Shaping a nanobody for an acidic site on a DUF6894 protein

An acidic protein surface poses a chemical problem: its carboxylates are comfortable in water, and a binder that covers them must offer hydrogen bonds or positive charges in return. The target here, a DUF6894 domain-containing protein from an unclassified Bosea, presents such a surface, mixed with nonpolar and basic side chains. The binder is a nanobody. All structures and binding outcomes below are predicted by computer, and none comes from an experiment.

Target sequence: MPNYKITTESDHGRDDSDERIKFPDAKAAADDAQIALTEMARDRMPNGERARFGVEIEDEKGKRIYRASLDFKAEAGEEVERDAKARKQKKRESS

Starting nanobody: EVQLVESGGGLVQPGGSLRLSCAASGFTSSFSTVAWFRQAPGKEREGVSGIRTIGGSTYYADSVKGRFTISSDNAKNTVYLQMNSLRPEDTAVYYCARVVGYNSDRGDPEKYDYWGKGTLVTVSS

Co-folded model of the target and the binder:
Amino acid sequence: MPNYKITTESDHGRDDSDERIKFPDAKAAADDAQIALTEMARDRMPNGERARFGVEIEDEKGKRIYRASLDFKAEAGEEVERDAKARKQKKRESS
Amino acid sequence: EVQLVESGGGLVQPGGSLRLSCAASGFTSSFSTVAWFRQAPGKEREGVSGIRTIGGSTYYADSVKGRFTISSDNAKNTVYLQMNSLRPEDTAVYYCARVVGYNSDRGDPEKYDYWGKGTLVTVSS
């Protein structure tokens, strides 16, 4: 019955439509928003890059009642190997 | 596994009608945009129509307004495109696409994360 505004954000854009969605309560809206956040990440993350995703909920009075985000960062094996070699070199120089 | 499967394509005469279906599986969020795109041979893929699956707001390309109707059956996780008064220039492969939380560039194919394999619509006398 209550109406909620759900705003989502990613590197490719922001959904800030004034359209509102009915949920039985705030917990149901938050649970759906968490699922939406994970689906955004699943859809975008296997690209080997940094990504940021966010979701926000407003209640009928416009009060922000929930916010969640995911930050993802990965590095290629060549970068990982270079970091390991650089770490070994620094340890030798300091000892 | 996340899948979008189009169906309902076929051969139809000008002035005829077809209804396309886009069945989704592996999606659990209520909040998404599903859109139809089409691509004719030698042309770029273009947006046709889209719907926010909850709340029901829609958009239509100017070339299809008044002839095509998009709708959603959330219980079946399926989006429909009713195509009436079909013309030869509507001939194309029709694709459905999905994205979570997309609003301002609904006709931009780069904004969509999942795509079906397409269904062919041929309008010919």
């Amino acid at each position: 019955m209550p109406n909620y505004k759900i705003t989502t954000e990613s590197d490719h854009g922001r959904d800030d439509s004034d359209e509102r969605i009915k949920f039985p309560d705030a917990k149901a809206a938050a649970d759906d928003a968490q699922i939406a956040l994970t689906e955004m990440a699943r859809d975008r993350m296997p690209n080997g890059e940094r990504a940021r995703f966010g979701v926000e909920i407003e209640d009928e009075k416009g009060k922000r009642i929930y916010r969640a985000s995911l930050d993802f960062k990965a590095e290629a094996g060549e970068e990982v190997e270079r970091d390991a070699k650089a770490r070994k070199q620094k340890k030798r120089e300091s000892s | 596994e996340v899948q979008l499967v189009e169906s309902g394509g076929g051969l139809v005469q000008p002035g005829g009608s077809l209804r396309l279906s886009c069945a989704a599986s592996g999606f659990t969020s209520s909040f998404s945009t599903v859109a139809w795109f089409r691509q004719a041979p030698g042309k770029e893929r273009e947006g046709v129509s889209g719907i926010r699956t909850i709340g029901g707001s829609t958009y239509y390309a100017d070339s299809v307004k008044g002839r095509f109707t998009i709708s959603s059956d959330n219980a079946k996780n399926t989006v429909y495109l009713q195509m009436n008064s079909l013309r030869p220039e509507d001939t194309a492969v029709y694709y459905c696409a999905r994205v979570v939380g997309y609003n301002s560039d609904r006709g931009d194919p780069e904004k969509y994360d999942y795509w079906g394999k397409g269904t062919l619509v041929t309008v010919s006398s």

Residues are numbered sequentially along each chain, without an antibody numbering scheme. Edits always belong to the nanobody, and each mutant is compared with the parent sequence, the best design up to that point.

The CDR1 mutant F27L/S30G is predicted to bind about as well as the starting nanobody. Neither settles into a reliable pose, so there are no contacts to interpret, and the parent sequence stays.

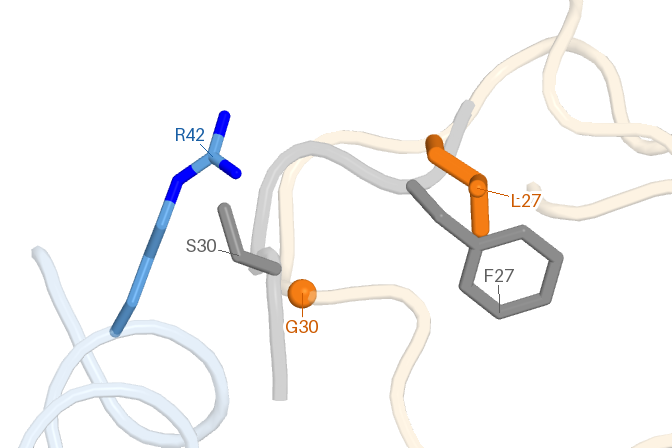
F27L/S30G near target Arg42, with the old binder laid onto the new pose, old side chains gray, new ones orange and target residues blue. Here and below, any dashes link polar atoms that lie close in one sampled model; the text goes by what most predictions agree on, which may be fewer bonds.

With R52N/I54R in CDR2, the nanobody is predicted to bind more tightly. A credible pose emerges, in which Asn52 hydrogen-bonds to target Glu19 and Arg54 lies against target Ile21. Arginine's long stem can cover a nonpolar group while its tip stays wet, though either edit could account for the gain. This mutant becomes the parent sequence.

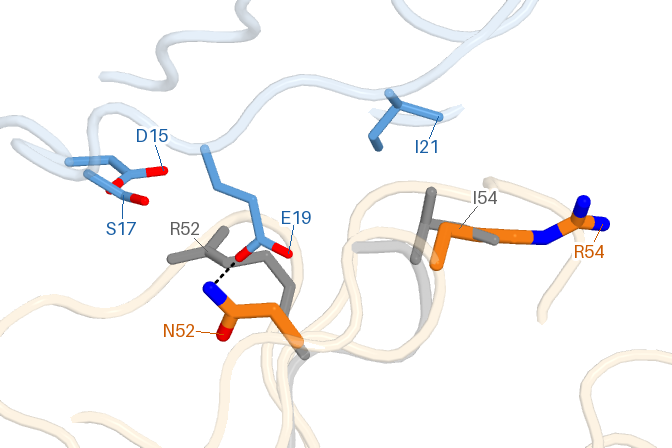
R52N/I54R with target Asp15, Ser17, Glu19 and Ile21.

T28K/G55E is predicted to bind more weakly and is discarded. In the parent sequence, CDR1's Thr28 rests on target Ile35 and makes a backbone hydrogen bond to Glu39, while CDR2's Gly55 skims target Glu19, Arg20 and Ile21. The mutant has no dependable pose. Lysine may fit poorly beside Ile35, or the added glutamate may repel Glu19.

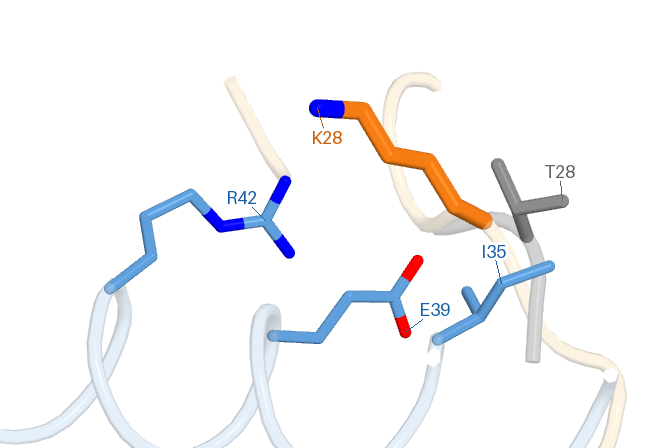
T28K laid onto the earlier design's pose, with target Ile35, Glu39 and Arg42.

Tighter binding is predicted for N52R/Y102L/Y114R. Arg52 trades asparagine's hydrogen bond for a salt bridge with target Glu19. In CDR3, Arg114 keeps tyrosine's contact with target Asp43 and adds a salt bridge, despite the like charge of target Arg42 nearby. Leu102 gives up tyrosine's contacts with target Asp15, Ser17, Glu19 and Ile21. The new charge pairs plausibly outweigh that loss, and all three edits enter the parent sequence.

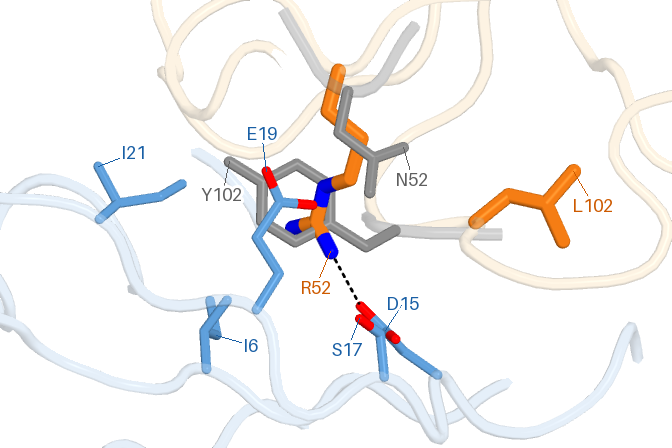
Y102L and N52R with target Ile6, Asp15, Ser17, Glu19 and Ile21.

F27K/S29Q, in CDR1, is predicted to bind far more weakly and is dropped. Position 27 only grazes the target with either residue. Ser29, however, fits against target Ile35 and Ala36 and hydrogen-bonds to Asp32 and, through the backbone, Glu39. Gln29 holds none of these contacts, and neighboring Gly26, Thr28 and Ser30 lose hydrogen bonds too. Glutamine may be too long to sit so close to the target's helix.

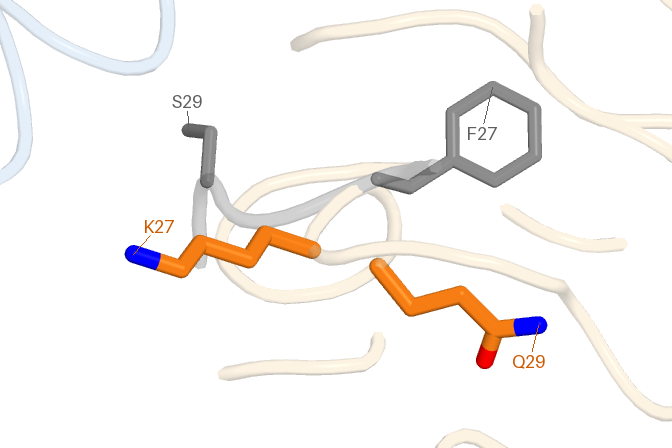
S29Q/F27K, with the old binder laid onto the new pose and no target residue near enough to draw.

Predicted binding is much weaker for T28I/S30N, so the parent sequence is kept. Asn30 preserves serine's hydrogen bonds to target Asp32, but Ile28 loses threonine's hold on Ile35 and its backbone bond to Glu39. The nanobody's Val2 and Gly26 also leave target Arg42. The pattern suggests that the loop sits less well, even though isoleucine looks like a natural partner for Ile35.

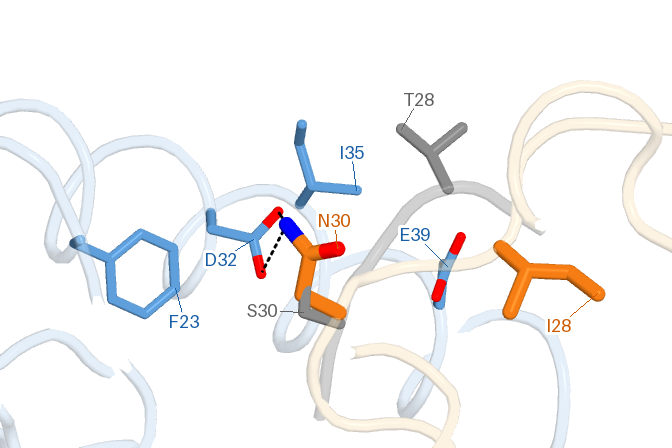
S30N/T28I with target Phe23, Asp32, Ile35 and Glu39.

S30R/N103H is expected to bind more weakly and is not retained. Arg30 replaces serine's hydrogen bonds to target Asp32 with a salt bridge. In CDR3, His103 keeps asparagine's contact with target Ser17 and adds a backbone bond to Asp16. But the pose shifts, and the nanobody's Gly26 and Thr28 lose their backbone bonds to Arg42 and Glu39. A new charge pair may not repay a disturbed fit.

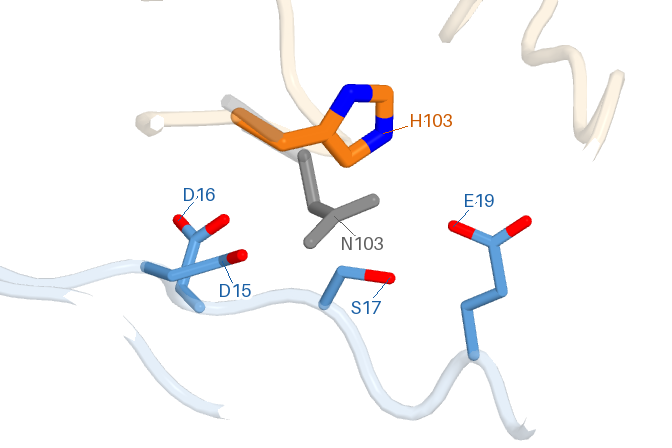
N103H with target Asp15, Asp16, Ser17 and Glu19.

The CDR3 edits V100A/G101A leave the nanobody predicted to bind far more weakly, and both are rejected. Val100 covers target Ala36, Glu39 and Met40, whereas the shorter alanine misses Ala36. Ala101 meets target Thr8 and Met40, where glycine only brushed Thr8 and Asp15. Lost nonpolar cover could be responsible, as could a methyl group restricting the loop where glycine let it bend.

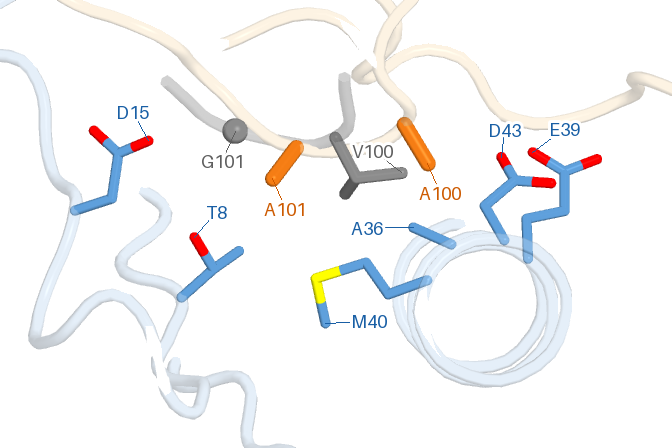
V100A/G101A with target Thr8, Asp15, Ala36, Glu39, Met40 and Asp43.

For G55R/S57N in CDR2, the prediction is weaker binding, and the parent sequence stands. Arg55 leans on target Ile21, which glycine hardly reached, and Asn57 hydrogen-bonds to Glu19 in place of serine's backbone bond. Elsewhere, the nanobody's Phe31 loses target Phe23 and its Ser29 loses the bond to Asp32. The local gains seem to come at CDR1's expense.

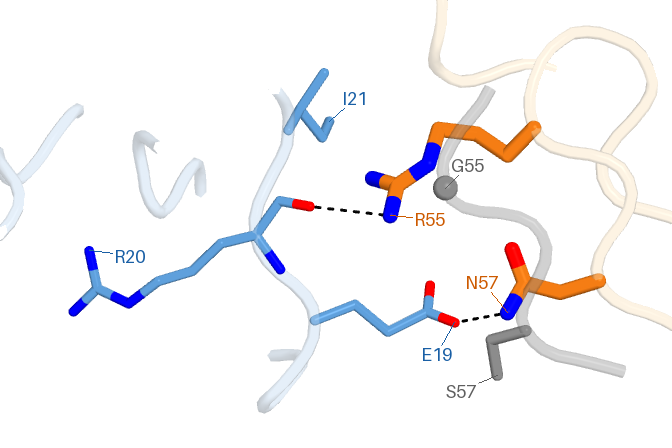
G55R/S57N with target Glu19, Arg20 and Ile21.

The CDR1 mutant T28M/F31L is predicted to bind more weakly and is set aside. Phe31 nestles among target Ile6, Ile21, Phe23, Asp32, Ala33, Ala36 and Ile57, a largely hydrophobic pocket. Leucine reaches only Ile6 and Ala36, suggesting that it is too small to fill the space. Met28 also loses threonine's contact with Ile35 and backbone bond to Glu39, so either edit may contribute.

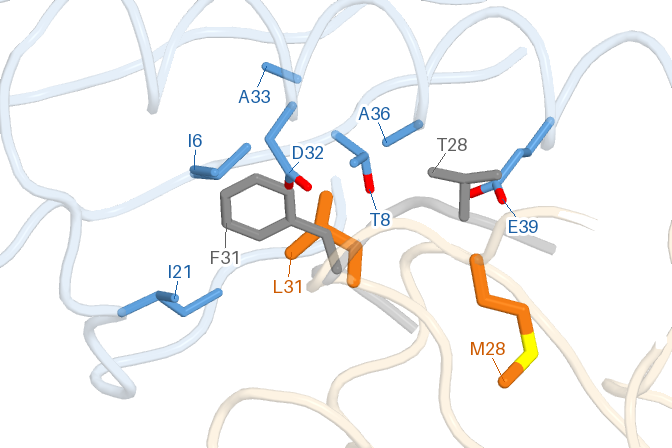
F31L/T28M with target Ile6, Thr8, Ile21, Asp32, Ala33, Ala36 and Glu39.

Far weaker binding is computed for R52N/D113K/R114Y, which goes no further. Each edit removes a salt bridge: Arg52 with target Glu19, CDR3's Asp113 with target Arg44, and Arg114 with target Asp43. Asn52 still touches Glu19, and Lys113 and Tyr114 both hydrogen-bond to Asp43, but these are probably poor substitutes for matched charges.

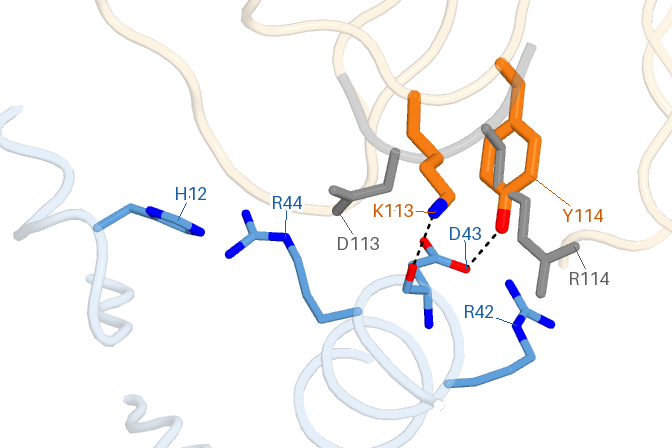
R114Y and D113K with target His12, Arg42, Asp43 and Arg44.

R52N/S104K is predicted to bind more tightly and becomes the parent sequence. Asn52 stays against target Glu19 without the salt bridge, so that charge pair appears dispensable. In CDR3, Ser104 had no lasting contact, while Lys104 makes a backbone hydrogen bond to target Asp15. Its positive charge may also suit this acidic loop, though no salt bridge forms and the two edits cannot be credited separately.

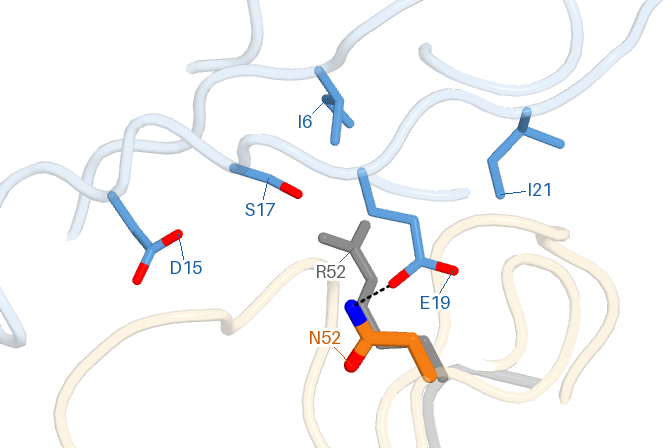
R52N with target Ile6, Asp15, Ser17, Glu19 and Ile21.

With G55Q/K111N, the model predicts weaker binding, and neither edit is kept. Gln55 adds a hydrogen bond to the backbone of target Arg20, which glycine lacked. In CDR3, Lys111 lay along target His12 and hydrogen-bonded to it, whereas Asn111 makes no stable contact. The nanobody's Gly56 and Asn103 also lose backbone bonds to Glu19 and Asp15. Lysine's reach may matter, as may glycine's flexibility.

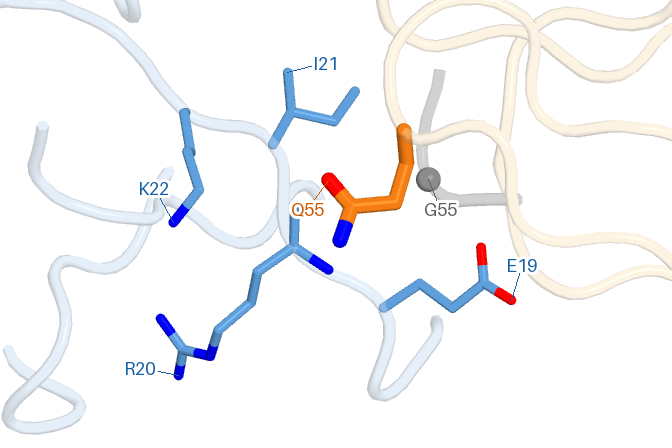
G55Q with target Glu19, Arg20, Ile21 and Lys22.

R98E/N103R, in CDR3, is predicted to bind much more weakly and is abandoned. Arg98 forms salt bridges with target Glu39 and Asp43, and glutamate, which those acids should repel, makes no lasting contact. Arg103 merely grazes target Asp15 and Ser17, where asparagine had a backbone bond and a close fit. The charge reversal is a likely cause, although it is not tested alone.

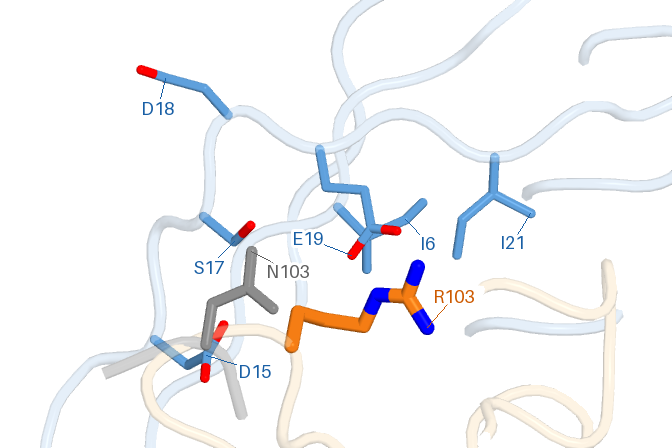
N103R with target Ile6, Asp15, Ser17, Asp18, Glu19 and Ile21.

Predicted binding falls sharply with G55S/R114Y, leaving the parent sequence in place. Ser55 gains a hydrogen bond to target Glu19, while Tyr114 reduces the salt bridge with Asp43 to a hydrogen bond. The nanobody's Phe31 also slips from target Phe23 and Ile57. Both mutants carrying R114Y fare badly, which argues for arginine here, but every mutant replacing Gly55 also loses ground.

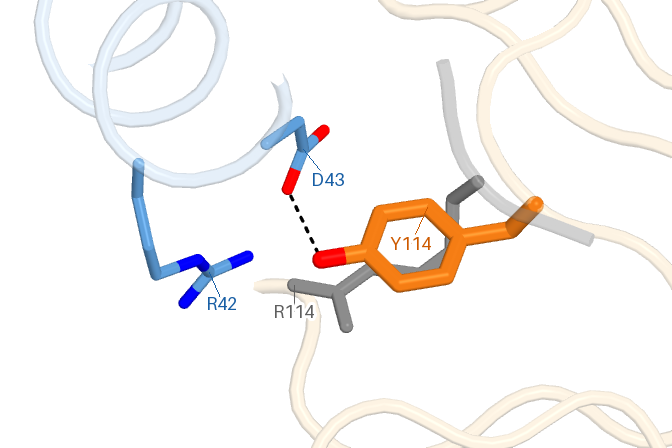
R114Y with target Arg42 and Asp43.

S29G/D113R is predicted to bind far more weakly and is not adopted. Gly29 gives up serine's hydrogen bonds to target Asp32 and Glu39 and its fit against Ile35 and Ala36. Arg113 loses aspartate's hydrogen bond to target His12 and puts a positive charge beside Arg44, where a salt bridge had been. Even on an acidic target, the immediate neighbor seems to decide which charge belongs.

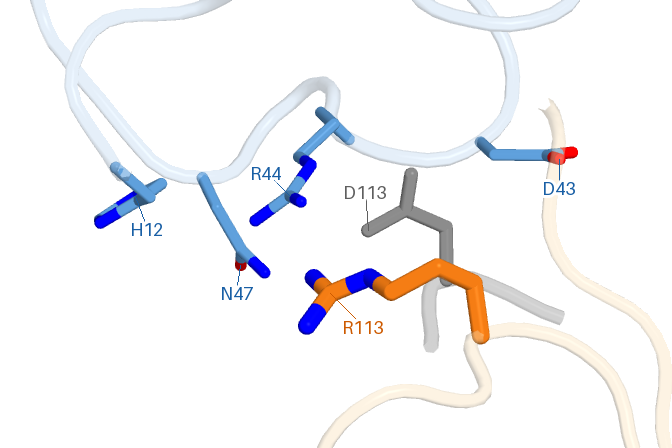
D113R with target His12, Asp43, Arg44 and Asn47.

The best design overall carries R52N/I54R/Y102L/S104K/Y114R. It is predicted to bind far more tightly than the starting nanobody, with moderate confidence in the modelled interface.

Final nanobody: EVQLVESGGGLVQPGGSLRLSCAASGFTSSFSTVAWFRQAPGKEREGVSGINTRGGSTYYADSVKGRFTISSDNAKNTVYLQMNSLRPEDTAVYYCARVVGLNKDRGDPEKYDRWGKGTLVTVSS

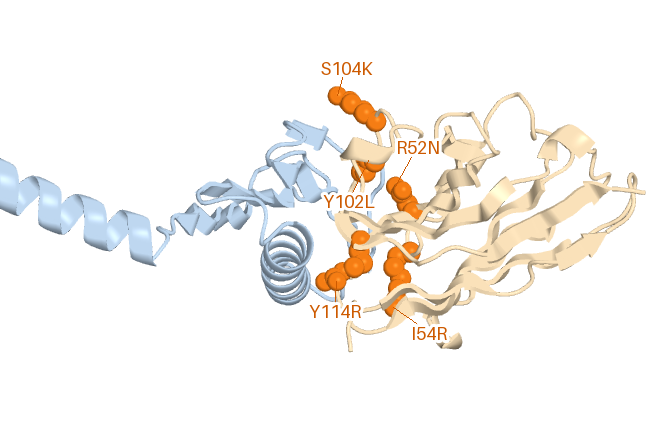
The final complex, with the target pale blue, the nanobody pale orange and side chains that differ from the start as orange spheres.

Because the edits come in groups, the preferences at single positions remain inferences. In CDR1, the predictions favor small hydroxyl side chains, Thr28, Ser29 and Ser30, against the target helix bearing Asp32, Ile35 and Glu39, with aromatic Phe31 filling the pocket lined by Ile6, Ile21, Phe23 and Ile57. In CDR2, they favor polar Asn52 at target Glu19, long Arg54 over Ile21, and glycine at position 55.

In CDR3, they favor charges matched to their neighbors: Arg98 and Arg114 at target Asp43, with Arg98 also reaching Glu39, and Asp113 at target Arg44. Nonpolar Val100 covers target Ala36 and Met40, Asn103 and Lys104 make backbone bonds to Asp15, and Lys111 holds His12. The changes to avoid, by these predictions, are enlarging the small CDR1 residues, stripping Ser29 of its side chain, shrinking Phe31 or Val100, reversing a paired charge, and adding a local contact that unseats the rest of the interface.